Engineer: The target is a glycosyltransferase family 2 protein from Phocaeicola vulgatus.

Its sequence is MPLVSVIIPIYNTEKFLPLCISSVLNQTLTDIEVLLVNDGSTDGSGKICDEYACKDQRIQVIHTLNQGVSHARNQGLETAKGEYIAFMDSDDWIETDTLDLHPRITDKIEKINL

The starting nanobody, numbered sequentially along its chain, is QVQLQESGGGLVQPGGSLRLSCAASGRTISGSVLSWFRQAPGKEREFVAVAEERIDFTFYADSVQGRFTVSRDDAKNTVYLQMNSLKPEDTAVYYCAILPPGPLGSGRTYWGQGTQVTVSS

Co-folded model of the target and the binder:
């Protein structure tokens, strides 16, 4: 049983998704599962998900029709086996000291109310 | 304090090659996620490449696959981007980025100041 299920809803974020997934895998906490919920992307996001899953056994990919972020999060919750849930946007972990790129506003871990 | 300095940019003819360097200070690159992004004038910054040491994984944007290669020299604390078969559409400011390992829910990507690559037709 993983300690944390990291649920990442994904829709057309191929530009940042590789950095996002790599950042989650590079955590000091290794007792995690990563649930990539591809919400019917039309860009390369789905392919990126599948390639990462081939490289790390902690990753599970769920491909769905495009039904919106709330539905994608619920799909992840239905599959999650972790004691705790973390939701992350697929373009999270992007911050800068000196550049005009939009900053990430949240990196959150939420406890499941059981 | 982490600082990243890119170099190696310049003007090159189509079909030519450049090697970009990103020298890091203040933190070792060992164990970090290493990435390259680029931004052409008037466009959003776009992903070029990522290298993940722990799972021995590299991934490239489709537009550069087969032409660009990320590498590292841990002794010099430097990341490289080898760019071959350059095209005018590769013209951009290139930024390196590193994400050191950290606890889940706390992470910071450090960005360099960028180096200009111009591929003239």
């Amino acid at each position: 049983m993983p300690l944390v299920s990291v649920i990442i809803p994904i829709y057309n974020t191929e530009k940042f998704l590789p950095l996002c997934i790599s950042s989650v895998l590079n955590q000091t906490l290794t007792d995690i599962e990563v649930l990539l919920v591809n919400d019917g992307s039309t860009d390369g996001s789905g392919k990126i998900c599948d390639e990462y899953a081939c490289k790390d056994q902690r990753i599970q990919v769920i491909h769905t029709l495009n039904q919106g972020v709330s539905h994608a999060r619920n799909q992840g919750l239905e599959t999650a086996k972790g004691e705790y849930i973390a939701f992350m946007d697929s373009d999270d972990w992007i911050e800068t000291d000196t550049l005009d790129l939009h900053p990430r506003i949240t990196d959150k871990i939420e406890k499941i109310n059981l | 304090q982490v600082q990243l300095q890119e170099s190696g940019g310049g003007l090159v003819q189509p079909g030519g090659s450049l090697r970009l360097s990103c020298a890091a200070s203040g933190r070792t690159i060992s164990g970090s996620v290493l990435s390259w992004f680029r931004q052409a004038p008037g466009k959003e910054r776009e992903f070029v490449a990522v290298a993940e040491e722990r799972i021995d994984f590299t991934f490239y944007a489709d537009s550069v696959q087969g032409r660009f290669t990320v590498s590292r020299d841990d002794a010099k604390n430097t990341v490289y981007l080898q760019m071959n078969s350059l095209k005018p559409e590769d013209t951009a400011v290139y930024y390196c980025a590193i994400l050191p390992p950290g606890p889940l829910g706390s992470g910071r990507t450090y960005w360099g100041q960028g180096t200009q690559v111009t591929v003239s037709s």

Analyst: All structures and binding outcomes here are computed predictions, not experimental measurements.

Engineer: How does the nanobody fare with S35R in CDR1, F57N in CDR2 and Y110L in CDR3?

Analyst: It is predicted to bind far worse than the starting baseline, and cannot be placed reliably on the target. Binder Phe57 rests against target Tyr52 and Lys55, while Ser35 only grazes target Leu19 and Tyr110 has no lasting contact. Losing the ring at 57 may matter, but the replacements cannot be separated.

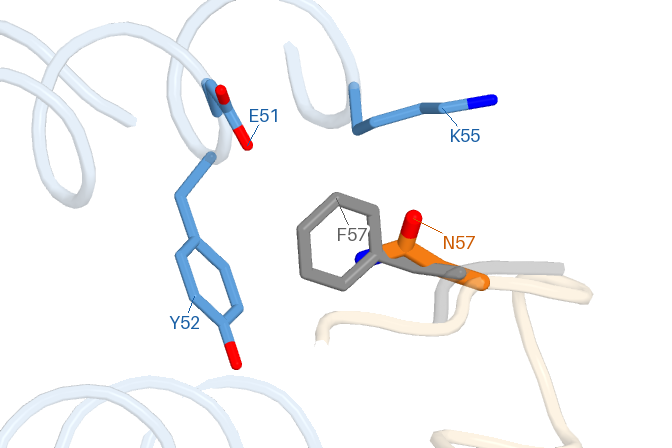
F57N on the earlier pose near target Glu51, Tyr52 and Lys55, with the old side chain gray, the new one orange and target residues blue. Only one of the repeated predictions is pictured each time, with dashes for its possible hydrogen bonds; some don't hold up in repeat predictions, and the text doesn't count them.

Engineer: What about G102Y, G105Y and R108S, all in CDR3?

Analyst: Predicted binding is far worse, with no dependable placement. In the baseline, binder Gly102 hydrogen-bonds backbone to backbone with target Thr28, while Gly105 and Arg108 only brush the target. Large rings in place of glycines could crowd the loop, though no single replacement can be blamed.

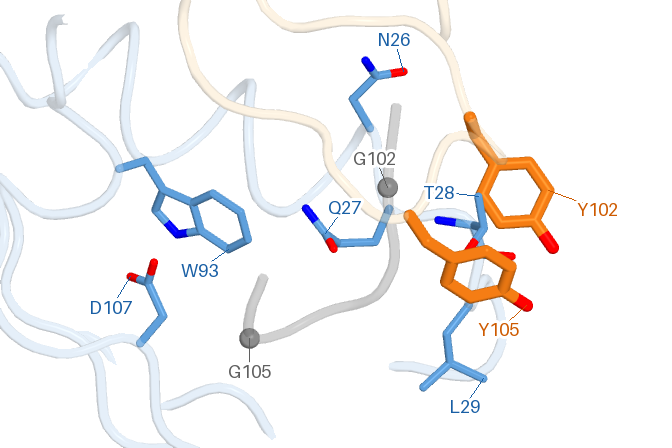
G102Y and G105Y on the earlier pose, with target Gln27, Thr28 and Trp93 among the residues drawn.

Engineer: And L104F, G105L and S106E in the same loop?

Analyst: This variant is predicted to bind about as well as the baseline, which stays. Binder Phe104 keeps leucine's contacts with target Val4, Val6 and Gln27 and adds Leu29. Binder Leu105 gains a backbone hydrogen bond to target Gln27 and meets Ile105 and Ile109, while Glu106 just skims Gln27 and His102. The extra nonpolar contact brings no net gain.

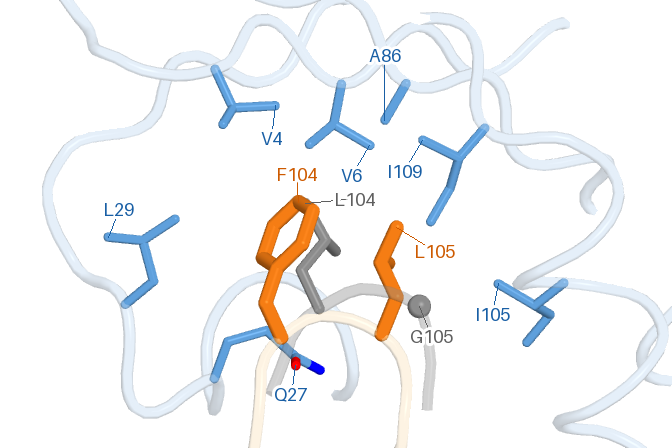
L104F and G105L near target Val4, Val6, Gln27, Leu29, Ile105 and Ile109.

Engineer: What happens with V33T in CDR1, F59G in CDR2 and G107A in CDR3?

Analyst: The nanobody is predicted to bind far worse, and its position becomes uncertain. Baseline Val33 lies against target Ser22 and Asn26, Phe59 covers target Pro18, Ile48 and Glu51, and Gly107 makes only glancing contact. Stripping away the ring at 59 is a plausible cause, but it is not tested alone.

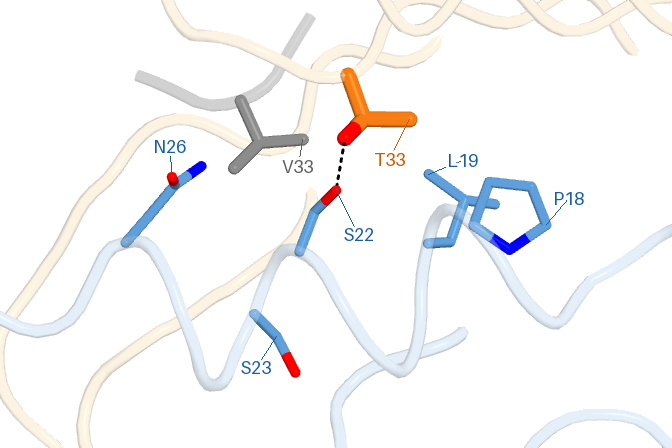
V33T beside target Pro18, Leu19, Ser22, Ser23 and Asn26.

Engineer: What does P103V do by itself in CDR3?

Analyst: It is predicted to make binding far worse, leaving no trustworthy arrangement of the complex. Binder Pro103 only brushes target Gln27 and Thr28, so contacts do not explain this. Valine, branched close to the backbone, may suit this bend poorly.

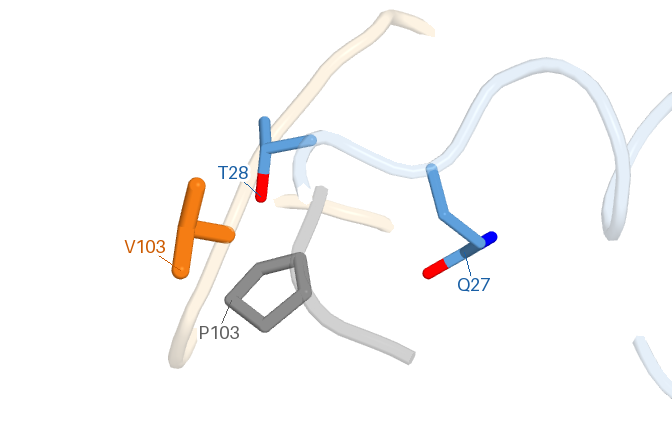
P103V on the earlier pose beside target Gln27 and Thr28.

Engineer: How about V33P in CDR1 with G105S and S106K in CDR3?

Analyst: Far worse binding is predicted, again without a reliable placement. Of the original binder residues, only Val33 makes firm contact, with target Ser22 and Asn26. Proline could distort the backbone there, and lysine adds a positive charge to CDR3, but their effects are entangled.

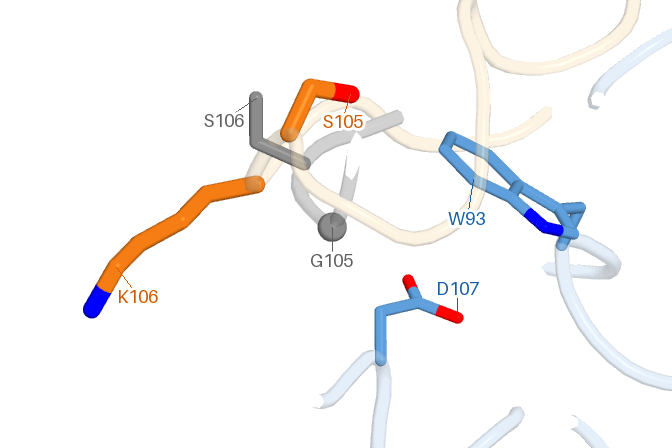
G105S and S106K on the earlier pose near target Trp93 and Asp107.

Engineer: What about F57Y alone in CDR2?

Analyst: The variant is predicted to bind far worse and has no convincing position on the target. Tyrosine adds just a hydroxyl to the ring that meets target Tyr52 and Lys55. The site may lack room or a hydrogen-bond partner for it, suggesting that being aromatic is not enough.

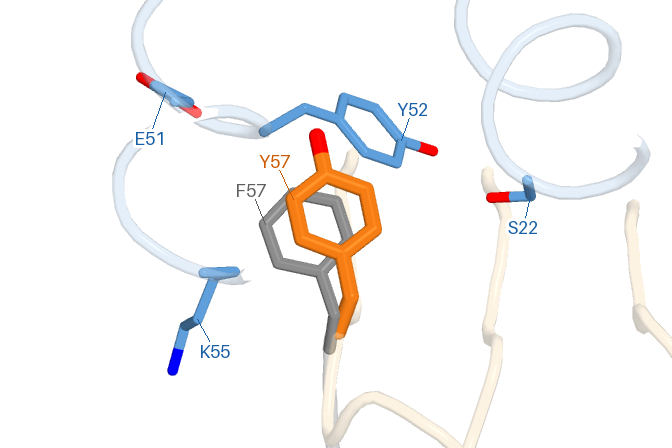
F57Y on the earlier pose among target Ser22, Glu51, Tyr52 and Lys55.

Engineer: And S35W, F57K and G105N, one in each CDR?

Analyst: Together they are predicted to bind far worse, with the placement unresolved. Binder Ser35 and Gly105 touch the target only lightly, whereas replacing Phe57 trades a ring for a positive charge near target Lys55. That fits a preference for phenylalanine, although the other replacements may contribute.

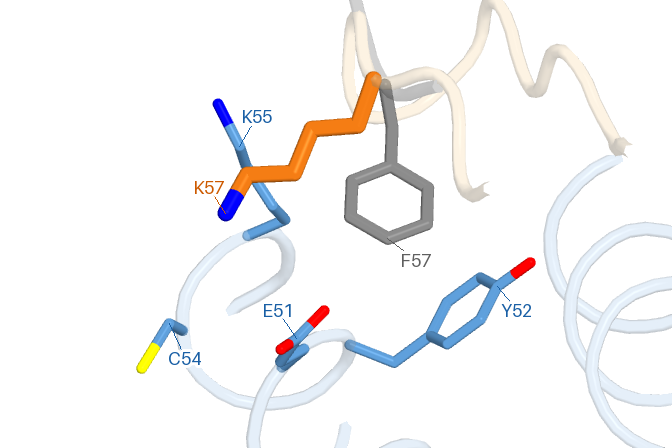
F57K on the earlier pose near target Glu51, Tyr52, Cys54 and Lys55.

Engineer: What comes of E52D in CDR2 with P103E and T109W in CDR3?

Analyst: This variant is predicted to bind far better, and it becomes the baseline with all three replacements. Binder Thr109 hydrogen-bonded to the backbone of target Trp93. Trp109 instead lies against target Leu19, Ser22 and Trp93 and hydrogen-bonds to Ser23, as suits a broad ring with a polar NH. Binder Asp52 has no stable contact, and Glu103 only grazes target Thr28.

The nanobody also shifts, gaining a salt bridge from its Asp56 to target Lys55 while its Phe59 leaves target Pro18 and reaches Lys47. Tryptophan looks the likeliest contributor, but this variant does not isolate it.

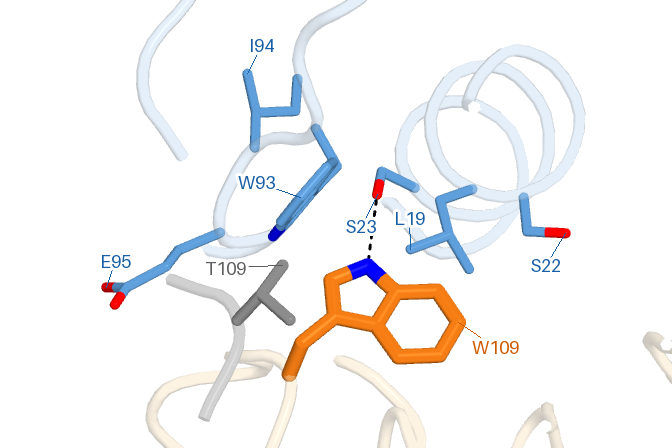
T109W among target Leu19, Ser22, Ser23, Trp93, Ile94 and Glu95.

Engineer: From that baseline, what does G107V in CDR3 do?

Analyst: Binding is predicted to be worse, so glycine stays. Binder Gly107 hydrogen-bonds through its backbone to target Thr96. Valine keeps the backbone-to-backbone link but loses the other bonding to that residue, perhaps because a branched side chain restricts the loop.

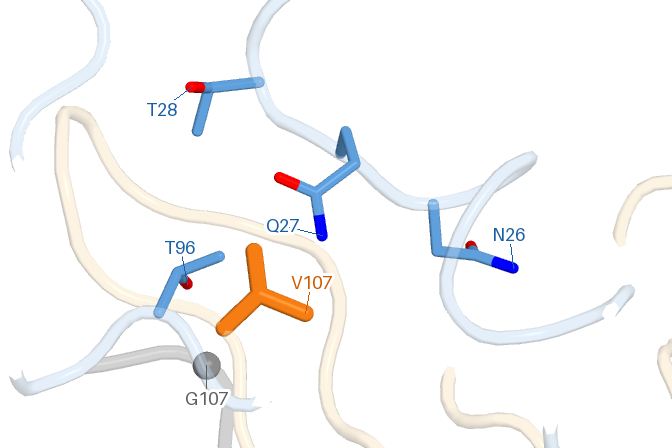
G107V near target Asn26, Gln27, Thr28 and Thr96.

Engineer: And S106D next door?

Analyst: It is predicted to bind better and is carried into the baseline. Binder Ser106 had no consistent contact. Asp106 settles against target Gln27 and Thr28, hydrogen-bonds to the side chain and backbone of Thr28, and forms a salt bridge with target Arg104. Its own backbone bonds to target His102.

A short carboxylate seems well matched to this cluster of donors and positive charge. The longer glutamate made only slight contact here, though in an earlier design with other replacements. Elsewhere, binder Trp109 loses its hydrogen bond to target Ser23.

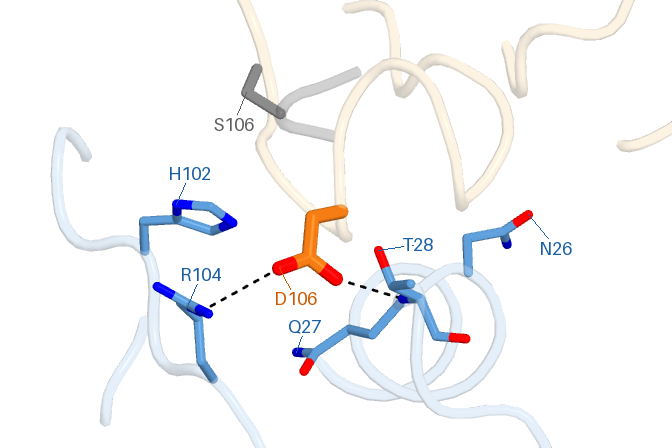
S106D, with the old binder laid onto the new pose, near target Asn26, Gln27, Thr28, His102 and Arg104.

Engineer: What about P100G, D106S and W109T together in CDR3?

Analyst: The variant is predicted to bind far worse, and the nanobody shifts. Binder Ser106 loses aspartate's hydrogen bonds and salt bridge, while Thr109 gives up tryptophan's contact with target Leu19 and its bond to that residue's backbone. Position 100 touches the target only faintly either way. Losing both anchors probably explains much of the drop.

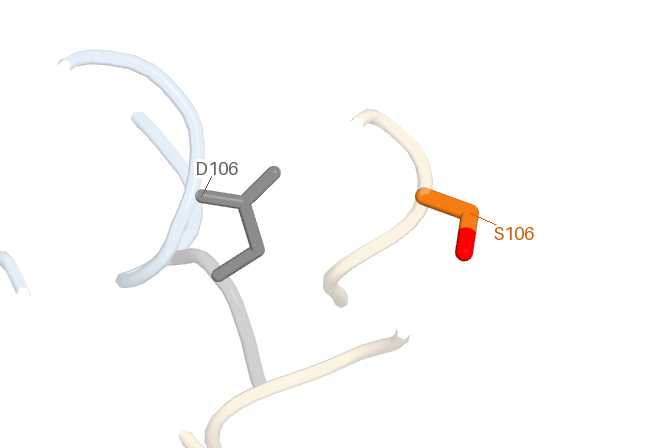
D106S with the old binder laid onto the new pose, where no target residue is close enough to be drawn.

Engineer: And W109T on its own?

Analyst: That alone is predicted to make binding far worse. Binder Thr109 leaves target Leu19 and merely skims Trp93, Ile94 and Glu95. As the nanobody moves, its framework Arg45 also loses target Phe16 and Leu99. This isolates Trp109 as important to the baseline, probably because its ring holds the wider interface in position.

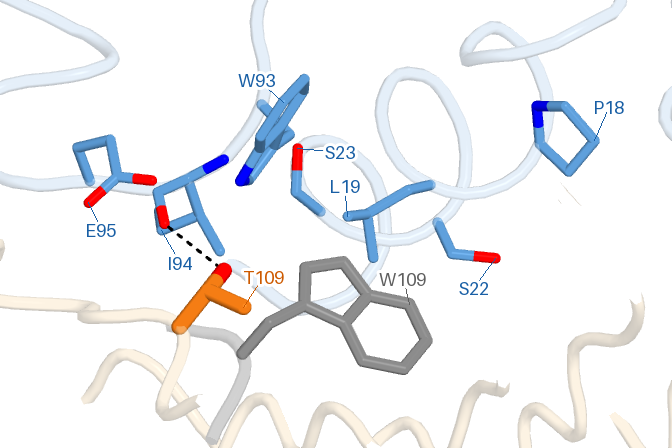
W109T near target Leu19, Ser22, Ser23, Trp93, Ile94 and Glu95.

Engineer: How does D56W in CDR2 fare?

Analyst: Far worse binding is predicted. Binder Asp56 has a salt bridge and a backbone hydrogen bond with target Lys55, and tryptophan keeps neither, hardly reaching the lysine. Some CDR3 hydrogen bonds to target Thr28 and His102 also disappear. Charge pairing appears more useful here than bulk.

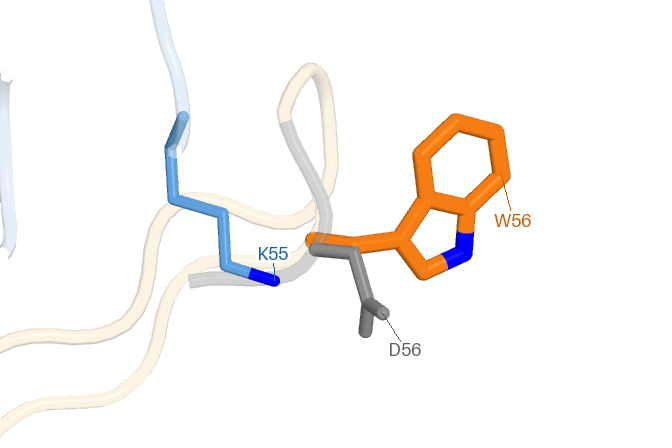
D56W beside target Lys55.

Engineer: What about I55Y and F59S in CDR2 with G102N in CDR3?

Analyst: This combination is predicted to bind far worse, in a shifted position. Binder Tyr55 keeps isoleucine's contact with target Lys55, adds Leu25 and hydrogen-bonds to target Asp56. Binder Asn102 bonds to target Asn26 and Gln27 but loses glycine's link to Thr28. Meanwhile, binder Ser59 abandons target Lys47, Ile48 and Glu51. The new contacts may not make up for that lost ring, though no replacement is isolated.

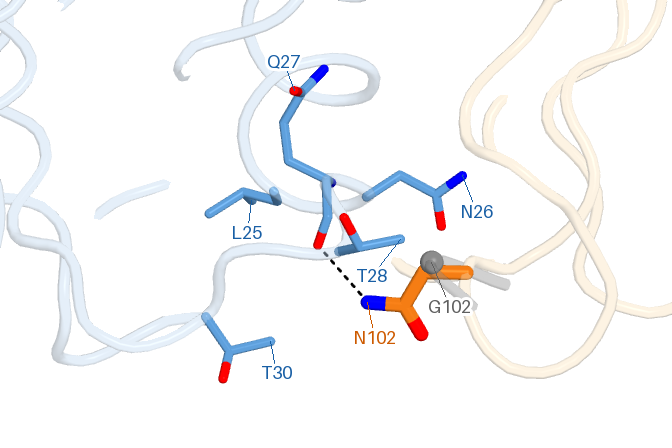
G102N near target Leu25, Asn26, Gln27, Thr28 and Thr30.

Engineer: And V33H in CDR1, V50F in CDR2 and D106T in CDR3?

Analyst: They are predicted to bind far worse, with no reliable placement. Both binder valines lightly touch the target around Ser22, where larger rings might crowd the surface. Threonine cannot reproduce the salt bridge from binder Asp106 to target Arg104. Either effect could contribute.

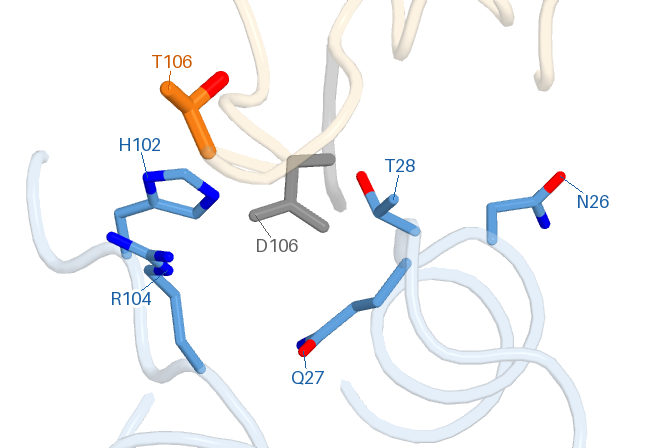
D106T on the earlier pose near target Asn26, Gln27, Thr28, His102 and Arg104.

Engineer: Which design is best overall?

Analyst: The baseline carrying E52D, P103E, S106D and T109W. It is predicted to bind far better than the start, with a confidently modelled interface.

Its sequence is QVQLQESGGGLVQPGGSLRLSCAASGRTISGSVLSWFRQAPGKEREFVAVADERIDFTFYADSVQGRFTVSRDDAKNTVYLQMNSLKPEDTAVYYCAILPPGELGDGRWYWGQGTQVTVSS

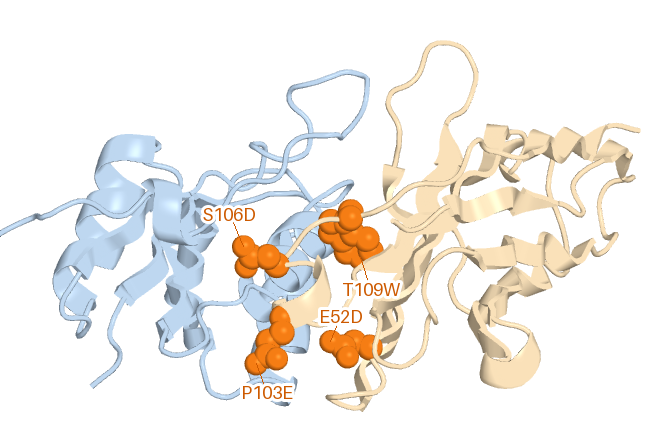
The whole final complex, with the target pale blue, the binder pale orange and side chains that differ from the start as orange spheres.

Engineer: What does this target want from a binder?

Analyst: The predictions favor tryptophan at binder position 109 against target Leu19, and aspartate at 106 facing target Thr28 and Arg104. In CDR2, they favor Asp56 paired with target Lys55 and Phe57 against target Glu51, Tyr52 and Lys55. Phe59 over target Lys47, Ile48 and Glu51 also looks worth keeping, as does Gly102, though both are changed only in combinations. Binder Gly107 leaves the loop free to make backbone bonds.

The nanobody's framework completes the modelled interface, though it is never varied. Its Phe37, Phe47 and Trp111 cover the area around target Pro18 and Leu19, and its Glu44 and Asp62 pair with target Lys15 and Lys47.

The predictions argue against shrinking binder Trp109, removing the charge at 56 or 106, adding a hydroxyl at 57, or putting valine at 103 or 107. Extra contacts alone do not ensure better predicted binding, especially when an existing anchor is lost.